# A nanobody against the twitching motility protein PilT

The target is the twitching motility protein PilT from Chloroflexota, possibly a single domain of it: MTNKGKFVLDTNVIVSAVLMKKSVARQAFDTASQTGDILLSTDVIDELQEVLSRPAFDRYVDEEDRIKFLALLVKESTLIEISEKVTECRDPKDDKFLELAVNGKADLIISGDKDLQVLHPFRGIDILSPREFLDKPS

The starting nanobody, numbered sequentially along its chain: QVQLQESGGGLVQAGGSLRLSCAASGSTFSILIMGWYRQAPGKQRELVAVILRSRTWYADSVKGRFTISRDNAKNTVYLQMDSLRPEDTAVYYCNAGLRNGIRQDYWGQGTQVTVSS

The two are predicted to dock like this:
């Protein structure tokens, strides 16, 4: 594999990857990090920090380990500064993933959210579920 | 470009304390994340502590004993190391990660910390 892709993963994919080591989300996360660059923005990092700090997830993975995962993800990811705003999603909170992908010139958004998937392709950017991403020939 | 200079390493008895400093110079407004790594002889370099804005993360082996902090006015990150143990002996490296679509990390030259029993 000689080509590196630029990938955006929505918050639910990343959170699921942290909590469930044998999930499709974890496989997609691992594949994306091994074959390309995961993109992040400060807005996405802030949301990940907020969500991964929730006590409800303590029954799956200790909070310290969830936050350690986030620290390593941020260290290994490509940080993108947002200059162009995007307003397209029914839920405005999801616009940050489109913004990240546009500003970072992503090849692909990996999301199980049907509200994002219906926008595929968005300005030439593919939007695939984790399963669809894993099923692509590389 | 960013240049990182560590200081504060040295020889200390077990149970003692050291404070490492890492001063950043150059285009420091681009720095988003800073951290400390360490490498003991014959081992791989490992993450010790990371700071992003006001959020901090620590390796389990140092949690409760080490504290990372950042003074943005001085572009300096600190690692306060308390209750030092011989297994903390290593070269400690400062690291800075950038923003604006650049994945390049900057590293200091390292400072030796030796903890005697």
């Amino acid at each position: 594999m000689t080509n590196k892709g630029k990938f955006v993963l929505d918050t639910n994919v990343i959170v699921s990857a942290v909590l469930m080591k044998k999930s499709v989300a974890r496989q997609a996360f691992d594949t994306a990090s091994q074959t390309g660059d995961i993109l992040l923005s400060t807005d996405v990092i802030d949301e990940l920090q907020e969500v991964l700090s929730r006590p409800a997830f303590d029954r799956y993975v200790d909070e310290e380990d969830r936050i350690k995962f986030l620290a390593l993800l941020v260290k290994e990811s490509t940080l993108i500064e947002i200059s162009e705003k995007v307003t397209e999603c029914r839920d405005p909170k999801d616009d940050k993933f489109l913004e990240l992908a546009v500003n970072g010139k992503a090849d692909l958004i990996i999301s199980g959210d049907k509200d994002l998937q219906v926008l595929h392709p968005f300005r030439g950017i593919d939007i695939l579920s984790p399963r669809e991403f894993l099923d692509k020939p590389s | 470009q960013v240049q990182l200079q560590e200081s504060g390493g040295g020889l200390v008895q077990a149970g003692g304390s050291l404070r490492l400093s890492c001063a950043a110079s150059g285009s420091t407004f681009s720095i988003l994340i800073m951290g400390w790594y360490r490498q003991a002889p014959g081992k791989q370099r490992e993450l010790v502590a990371v700071i992003l804005r006001s959020r901090t993360w620590y390796a389990d082996s140092v949690k409760g004993r080490f504290t990372i902090s950042r003074d943005n006015a001085k572009n300096t990150v600190y690692l306060q190391m308390d209750s030092l143990r011989p297994e903390d002996t290593a070269v400690y490296y400062c690291n800075a990660g950038l923003r604006n679509g650049i994945r390049q990390d900057y590293w200091g030259q390292g400072t030796q910390v030796t903890v005697s029993s």

Every structure here is a prediction, and every effect on binding is computed from those structures, not measured.

## CDR2 and the target's helices

Our first design is L52G+R53S+S54V+N100D, and computed binding goes down. In the parent, L52 rests on the target's I45, while R53 lies against target T42 and forms a salt bridge with D46. The mutant has no reliable pose. Removing a hydrophobic contact and a charge pair could explain that, but we cannot separate those losses from the other mutations.

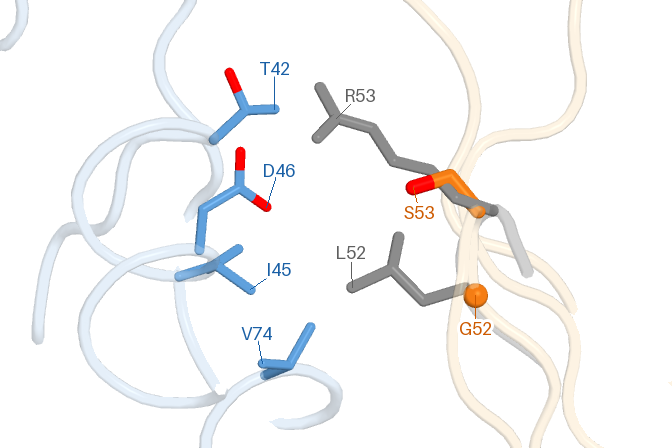
R53S and L52G near target T42, I45, D46 and V74, with old side chains in gray, new ones in orange and target residues in blue. These views use one predicted model apiece and draw its polar contacts as dashes; the text counts only contacts that most of the models share.

Next comes W57M+G101L, also a poorer predicted binder. W57 in CDR2 covers the target's I67 and L70, and G101 in CDR3 makes a backbone hydrogen bond to target L79. Methionine lacks tryptophan's broad face, and leucine restricts the backbone more than glycine does. Either may matter, as the model no longer places the nanobody with confidence.

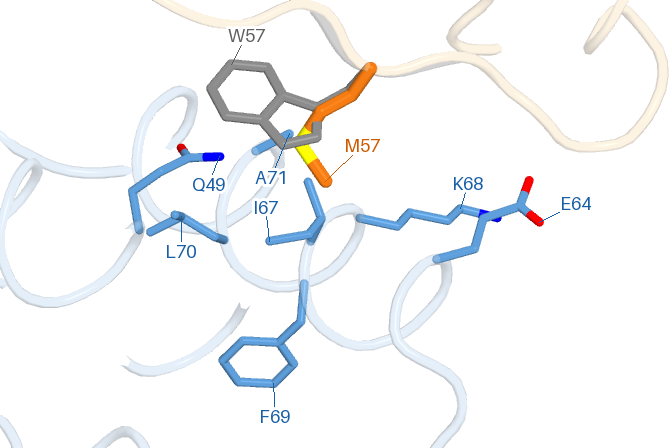
W57M overlaid on the parent's pose, near target I67, K68 and L70.

R55Q+G101F is computed to be unfavorable. We give up the arginine that lies along the target's Q49 and again put bulk at the glycine bonded to target L79. With no dependable pose, we cannot tell which mutation is responsible.

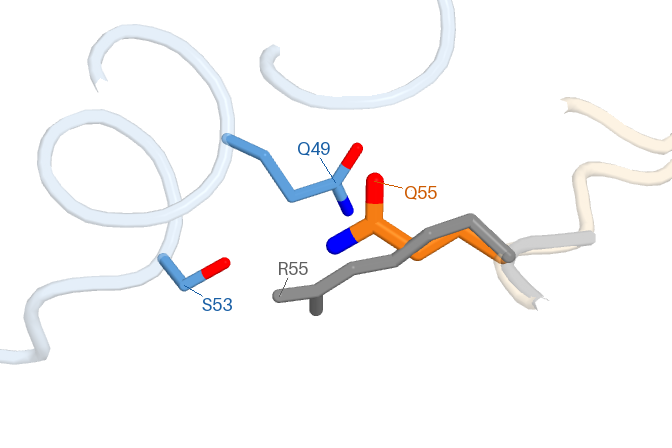
R55Q overlaid on the parent's pose, beside target Q49 and S53.

## CDR3 and the region around target K75

With L98F+D105E, computed binding falls. The parent's L98 only grazes target L79, while D105 forms a salt bridge with target K75. Glutamate keeps the charge but holds it farther out, which may not suit that pairing. The pose is too uncertain to check.

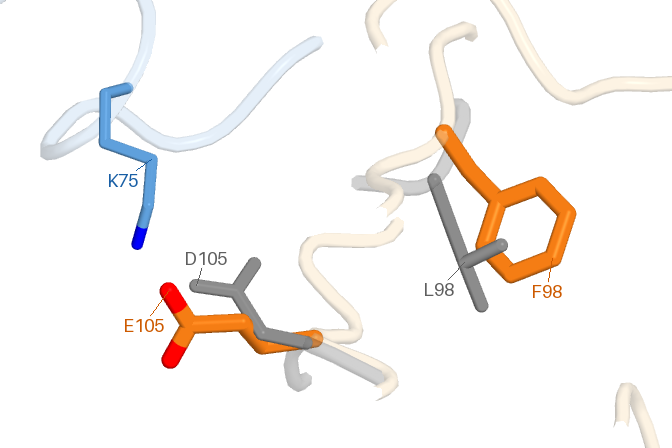
D105E and L98F overlaid on the parent's pose, with target K75.

L98Y+R99V is inferior by the score. Both original residues merely brush the target's L79, yet the mutant has no convincing pose. The contacts do not explain this, though a change in the shape of CDR3 might.

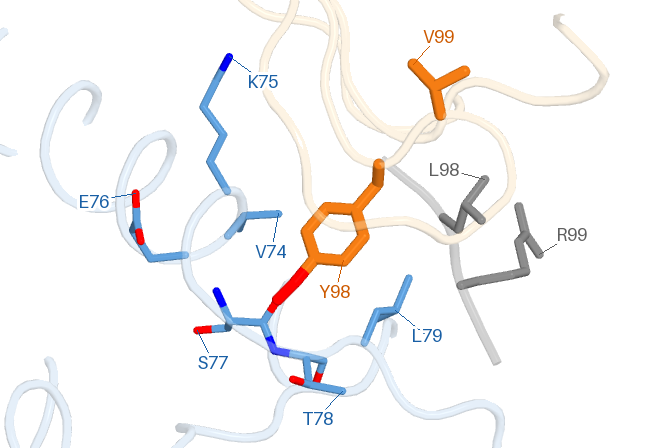
L98Y and R99V beside the target stretch from V74 to L79.

Now a single mutation, N95Q, and computed binding drops. N95, at the base of CDR3, has only a glancing contact with target K75. Glutamine is the same amide on a longer arm, and why it costs the model a confident pose is unclear.

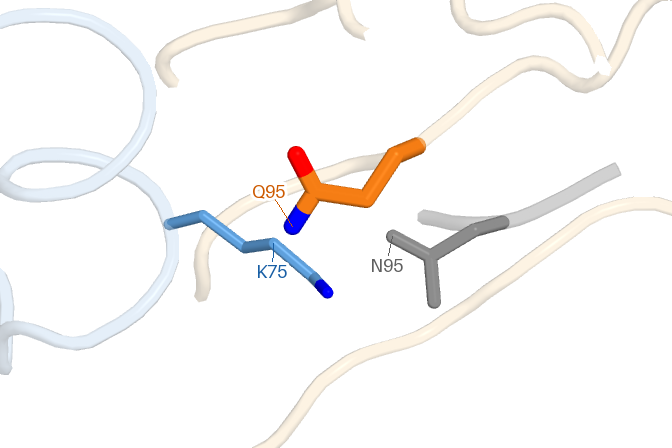
N95Q next to target K75.

## The edge of CDR2 and the CDR3 loop

Y58I is a better predicted binder. Neither tyrosine nor isoleucine at this CDR2 position touches the target consistently, so any effect is presumably indirect, perhaps through the neighboring W57. This design becomes the parent.

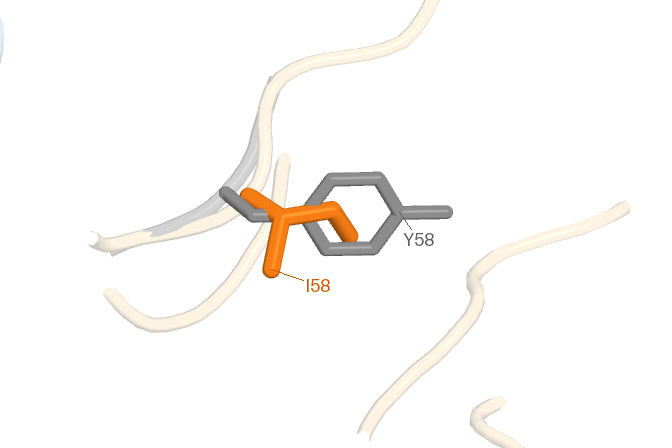
Y58I, with no target residue close enough to be drawn.

On that background, R99T+G101D is computed to be unfavorable. The parent's R99 skims target L79 and E81, and G101 skims T78 and L79. Removing a positive charge and adding a negative one near an acidic target residue could be the trouble, but there is no trustworthy pose to confirm it.

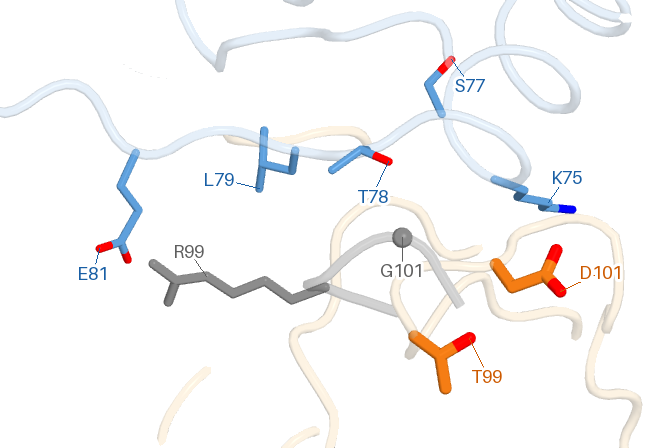
R99T and G101D overlaid on the parent's pose, near target T78, L79 and E81.

T56S+G97Y leaves computed binding about level. G97 has no steady contact, whereas tyrosine there packs against target V74, K75 and L79 and hydrogen bonds to the backbone of V74, K75 and S77. Position 56 touches the target only lightly either way. The pose shifts, and among other changes the binder's R55 gains a salt bridge to target E63, while L52 leaves target I45 and R53 leaves T42. Gains and losses appear to cancel, so we keep the parent.

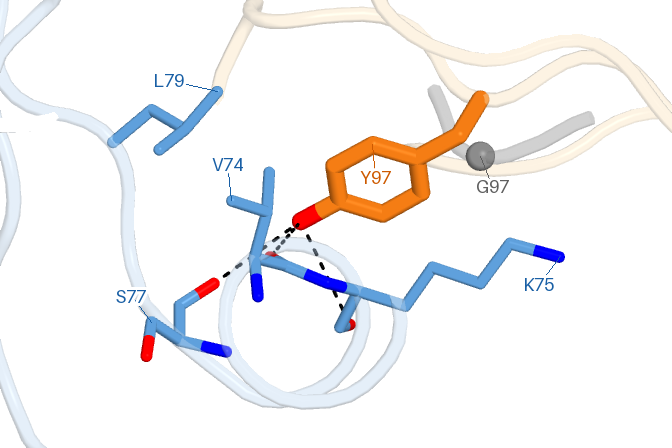
G97Y among target V74, K75, S77 and L79.

## CDR1 and binder position 55

L32I+R55K makes a poorer predicted binder. In CDR1, isoleucine sits on target L79 just as leucine does. Lysine at 55 keeps arginine's contact with target Q49, drops E50, and adds packing on I67, a hydrogen bond to S53 and a salt bridge with E63. Meanwhile the binder's L52 loses target Q49 and R53 loses T42. Attractive new contacts at one position do not guarantee a gain overall.

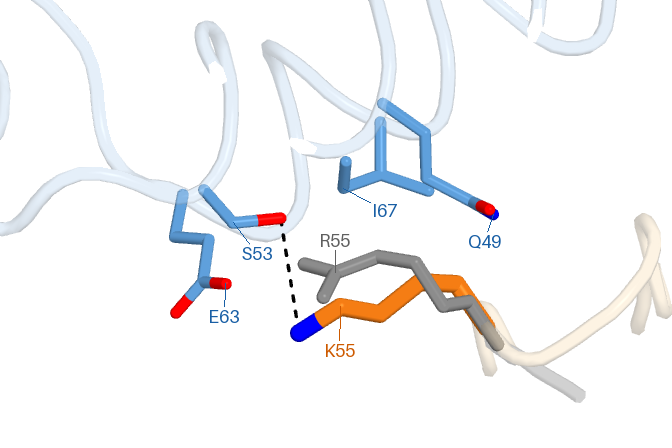
R55K with target Q49, S53, E63 and I67.

Take I33T+R55K, and computed binding goes up. Threonine keeps isoleucine's contacts with target A71 and V74 and adds K75. K55 moves from target Q49 and E50 to lie on I67 and pair with E63, which suits a long hydrocarbon chain ending in a positive charge. The binder also gains hydrogen bonds from R53 to target Q49 and from W57 to target D65, though it loses its hold from L52 on I45 and from R53 on T42. R55K appears in both of these designs, so its CDR1 partner seems to tip the balance. Both mutations are carried forward.

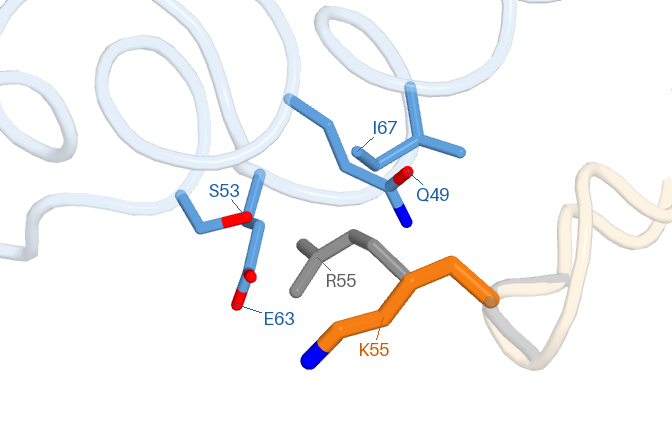
R55K, here accompanying I33T, near target Q49, S53, E63 and I67.

## CDR3 along target V74 to E81

G101Y alone is inferior by the score. The backbone hydrogen bond to target L79 survives, so that bond does not require glycine. However, the binder's N100 loses its hydrogen bond and packing with target E81, and D105 comes close to the like-charged target E76. These costs plausibly outweigh a new contact between R103 and target S77.

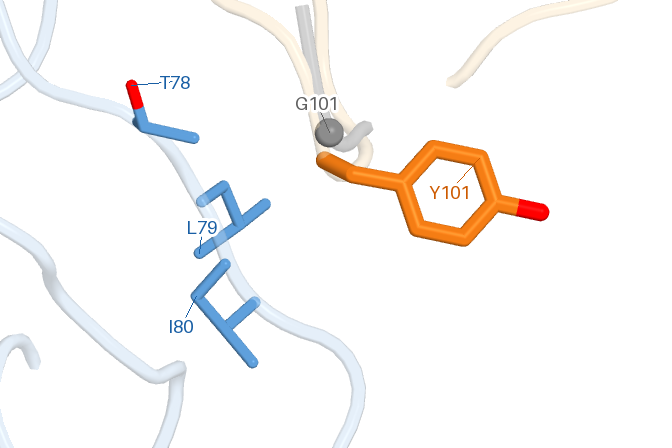
G101Y beside target T78, L79 and I80.

N95Q+G97V+G101Y+R103K is computed to be favorable. Valine at 97 packs on target V74, a natural hydrophobic match, where glycine only grazed K75. Q95 still lies on target K75 but lacks asparagine's hydrogen bond. Y101 gives up the backbone bond and just brushes target L79, and position 103 goes from a faint contact with target D37 to nothing steady. The binder's N100 also lets go of target E81, and L32 of V74.

Notice that N95Q and G101Y each lowered computed binding when tried alone. V97 is a tempting explanation for the difference, but nothing isolates it. The whole set goes into the new parent.

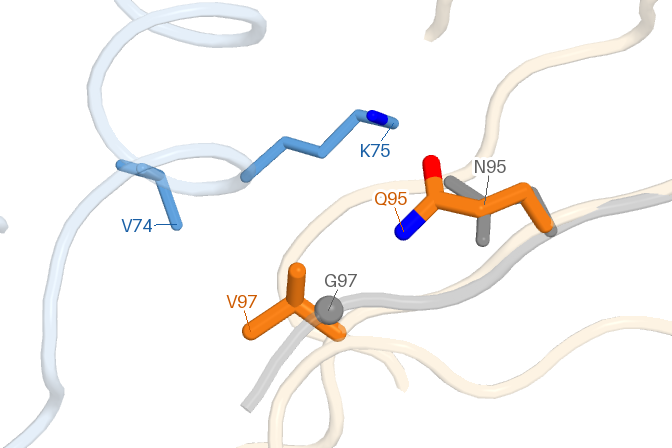
G97V and N95Q against target V74 and K75.

## Target Q49 and the patch around V74

R53I raises computed binding. The arginine has a salt bridge to target D46 and both packs on and hydrogen bonds to Q49, and isoleucine retains only the packing. Elsewhere, the binder's L32 regains target V74, K103 settles on target T78, and D105 packs against target K75. An exposed salt bridge can be worth little because water competes for both charges, and the shorter side chain may let the other loops seat better. We keep I53.

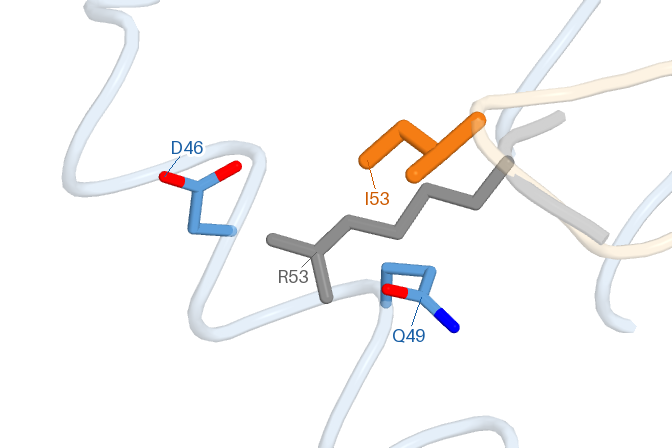
R53I beside target D46 and Q49.

With V97A+L98Y, computed binding drops sharply, and no reliable pose remains. The parent's V97 packs on target V74 and K75, which alanine may be too short to reach. L98 hardly touches target L79, but both earlier designs with an aromatic residue there also lost their pose, so either mutation could be responsible.

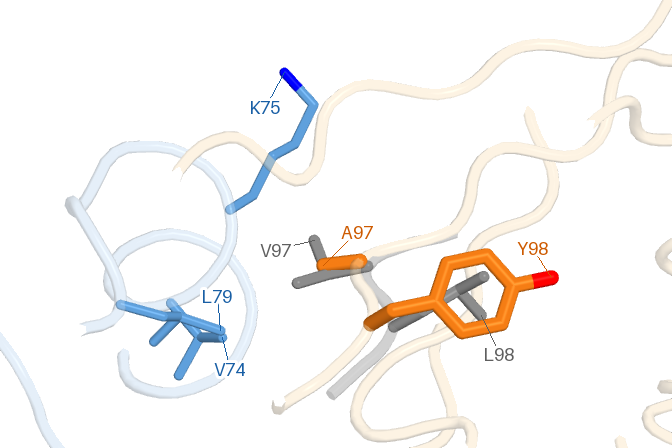
V97A and L98Y near target V74, K75 and L79.

I53S+K55R+I58Y+Y101G is a poorer predicted binder. In this parent, Y101 lies across target L79, I80 and E81, and glycine leaves that loop uncovered. Serine at 53 swaps packing on target Q49 for a hydrogen bond. Arginine at 55 keeps the contacts with target E63 and I67, and position 58 stays marginal. The binder's L52 also loses target I67, and K103 loses T78. Lost packing is a reasonable explanation, though we cannot assign it to one mutation.

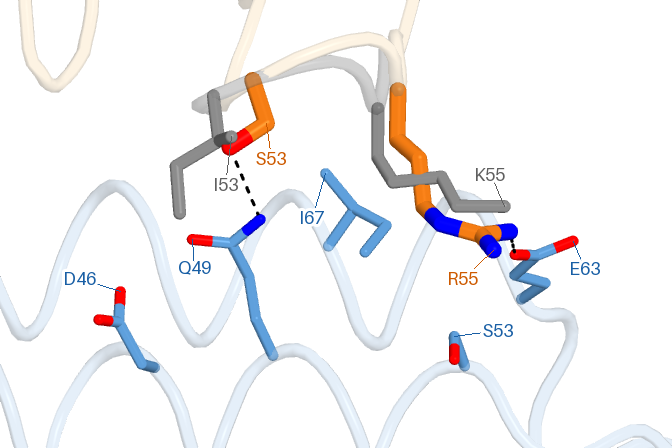
K55R and I53S with target D46, Q49, S53, E63 and I67.

L32G is computed to be unfavorable. The parent's leucine spans the target's I45 and V74, and glycine makes no lasting contact. The pose shifts: the binder's I53 slides from target Q49 onto T42, I45 and D46, L52 leaves target I67, and K55 loses its salt bridge to target E63. This suggests that L32 helps hold CDR2 in place as well as covering a hydrophobic patch.

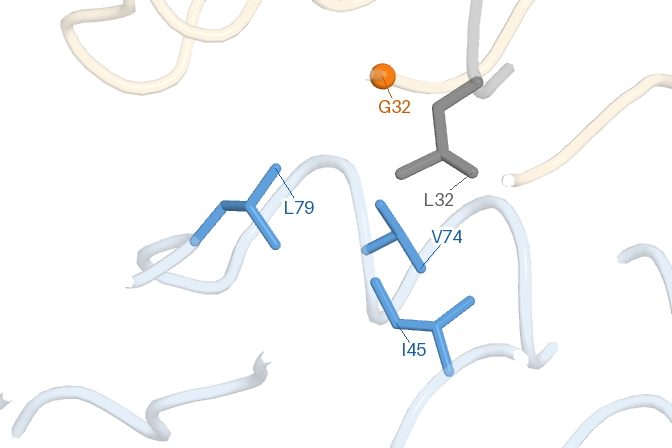
L32G with target I45, V74 and L79.

## What the target asks of a binder

The best design is the one completed by R53I, and it carries I33T+R53I+R55K+Y58I+N95Q+G97V+G101Y+R103K. It is a far better predicted binder than the start, although its modelled interface is only moderately confident.

Its sequence is: QVQLQESGGGLVQAGGSLRLSCAASGSTFSILTMGWYRQAPGKQRELVAVILISKTWIADSVKGRFTISRDNAKNTVYLQMDSLRPEDTAVYYCQAVLRNYIKQDYWGQGTQVTVSS

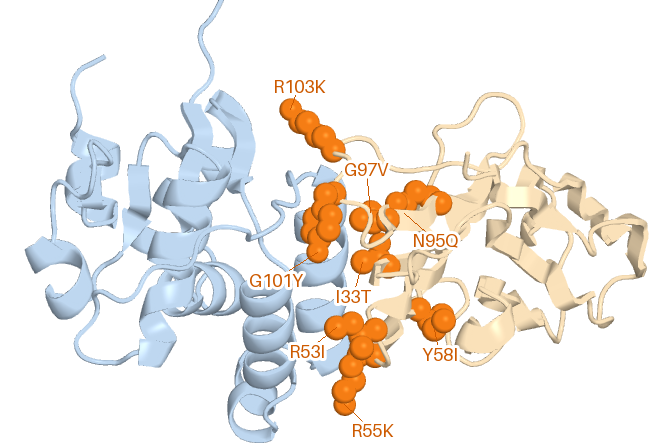
The whole final complex, with the target in pale blue, the binder in pale orange and the side chains that differ from the start as orange spheres.

The predictions favor hydrophobic cover for the target's helical face. The binder's L32 spans target I45 and V74, T33 and V97 join it on V74, and L52 lies on target Q49, I67 and L70. At binder position 53, isoleucine against target Q49 is preferred to arginine. W57 offers a broad ring to target E64 and K68 and a hydrogen bond to D65, while Y101 covers the target loop from L79 to E81, although that tyrosine pays off only in combination.

Around this packing, the model places complementary charges. The binder's K55, K63, R99 and K103 pair with target E63, E64, D46 and D37, respectively, and the binder's D105 pairs with target K75, against which Q95 also packs. These pairs were not tested one by one.

The predictions argue most directly against removing the side chain at binder position 32. More tentatively, because the mutations came in groups, they argue against shrinking V97, against an aromatic residue at 98, and against turning CDR3 acidic near target E81. Above all, they favor judging each mutation by how the whole nanobody sits, since a new hydrogen bond or salt bridge can come at the price of packing elsewhere.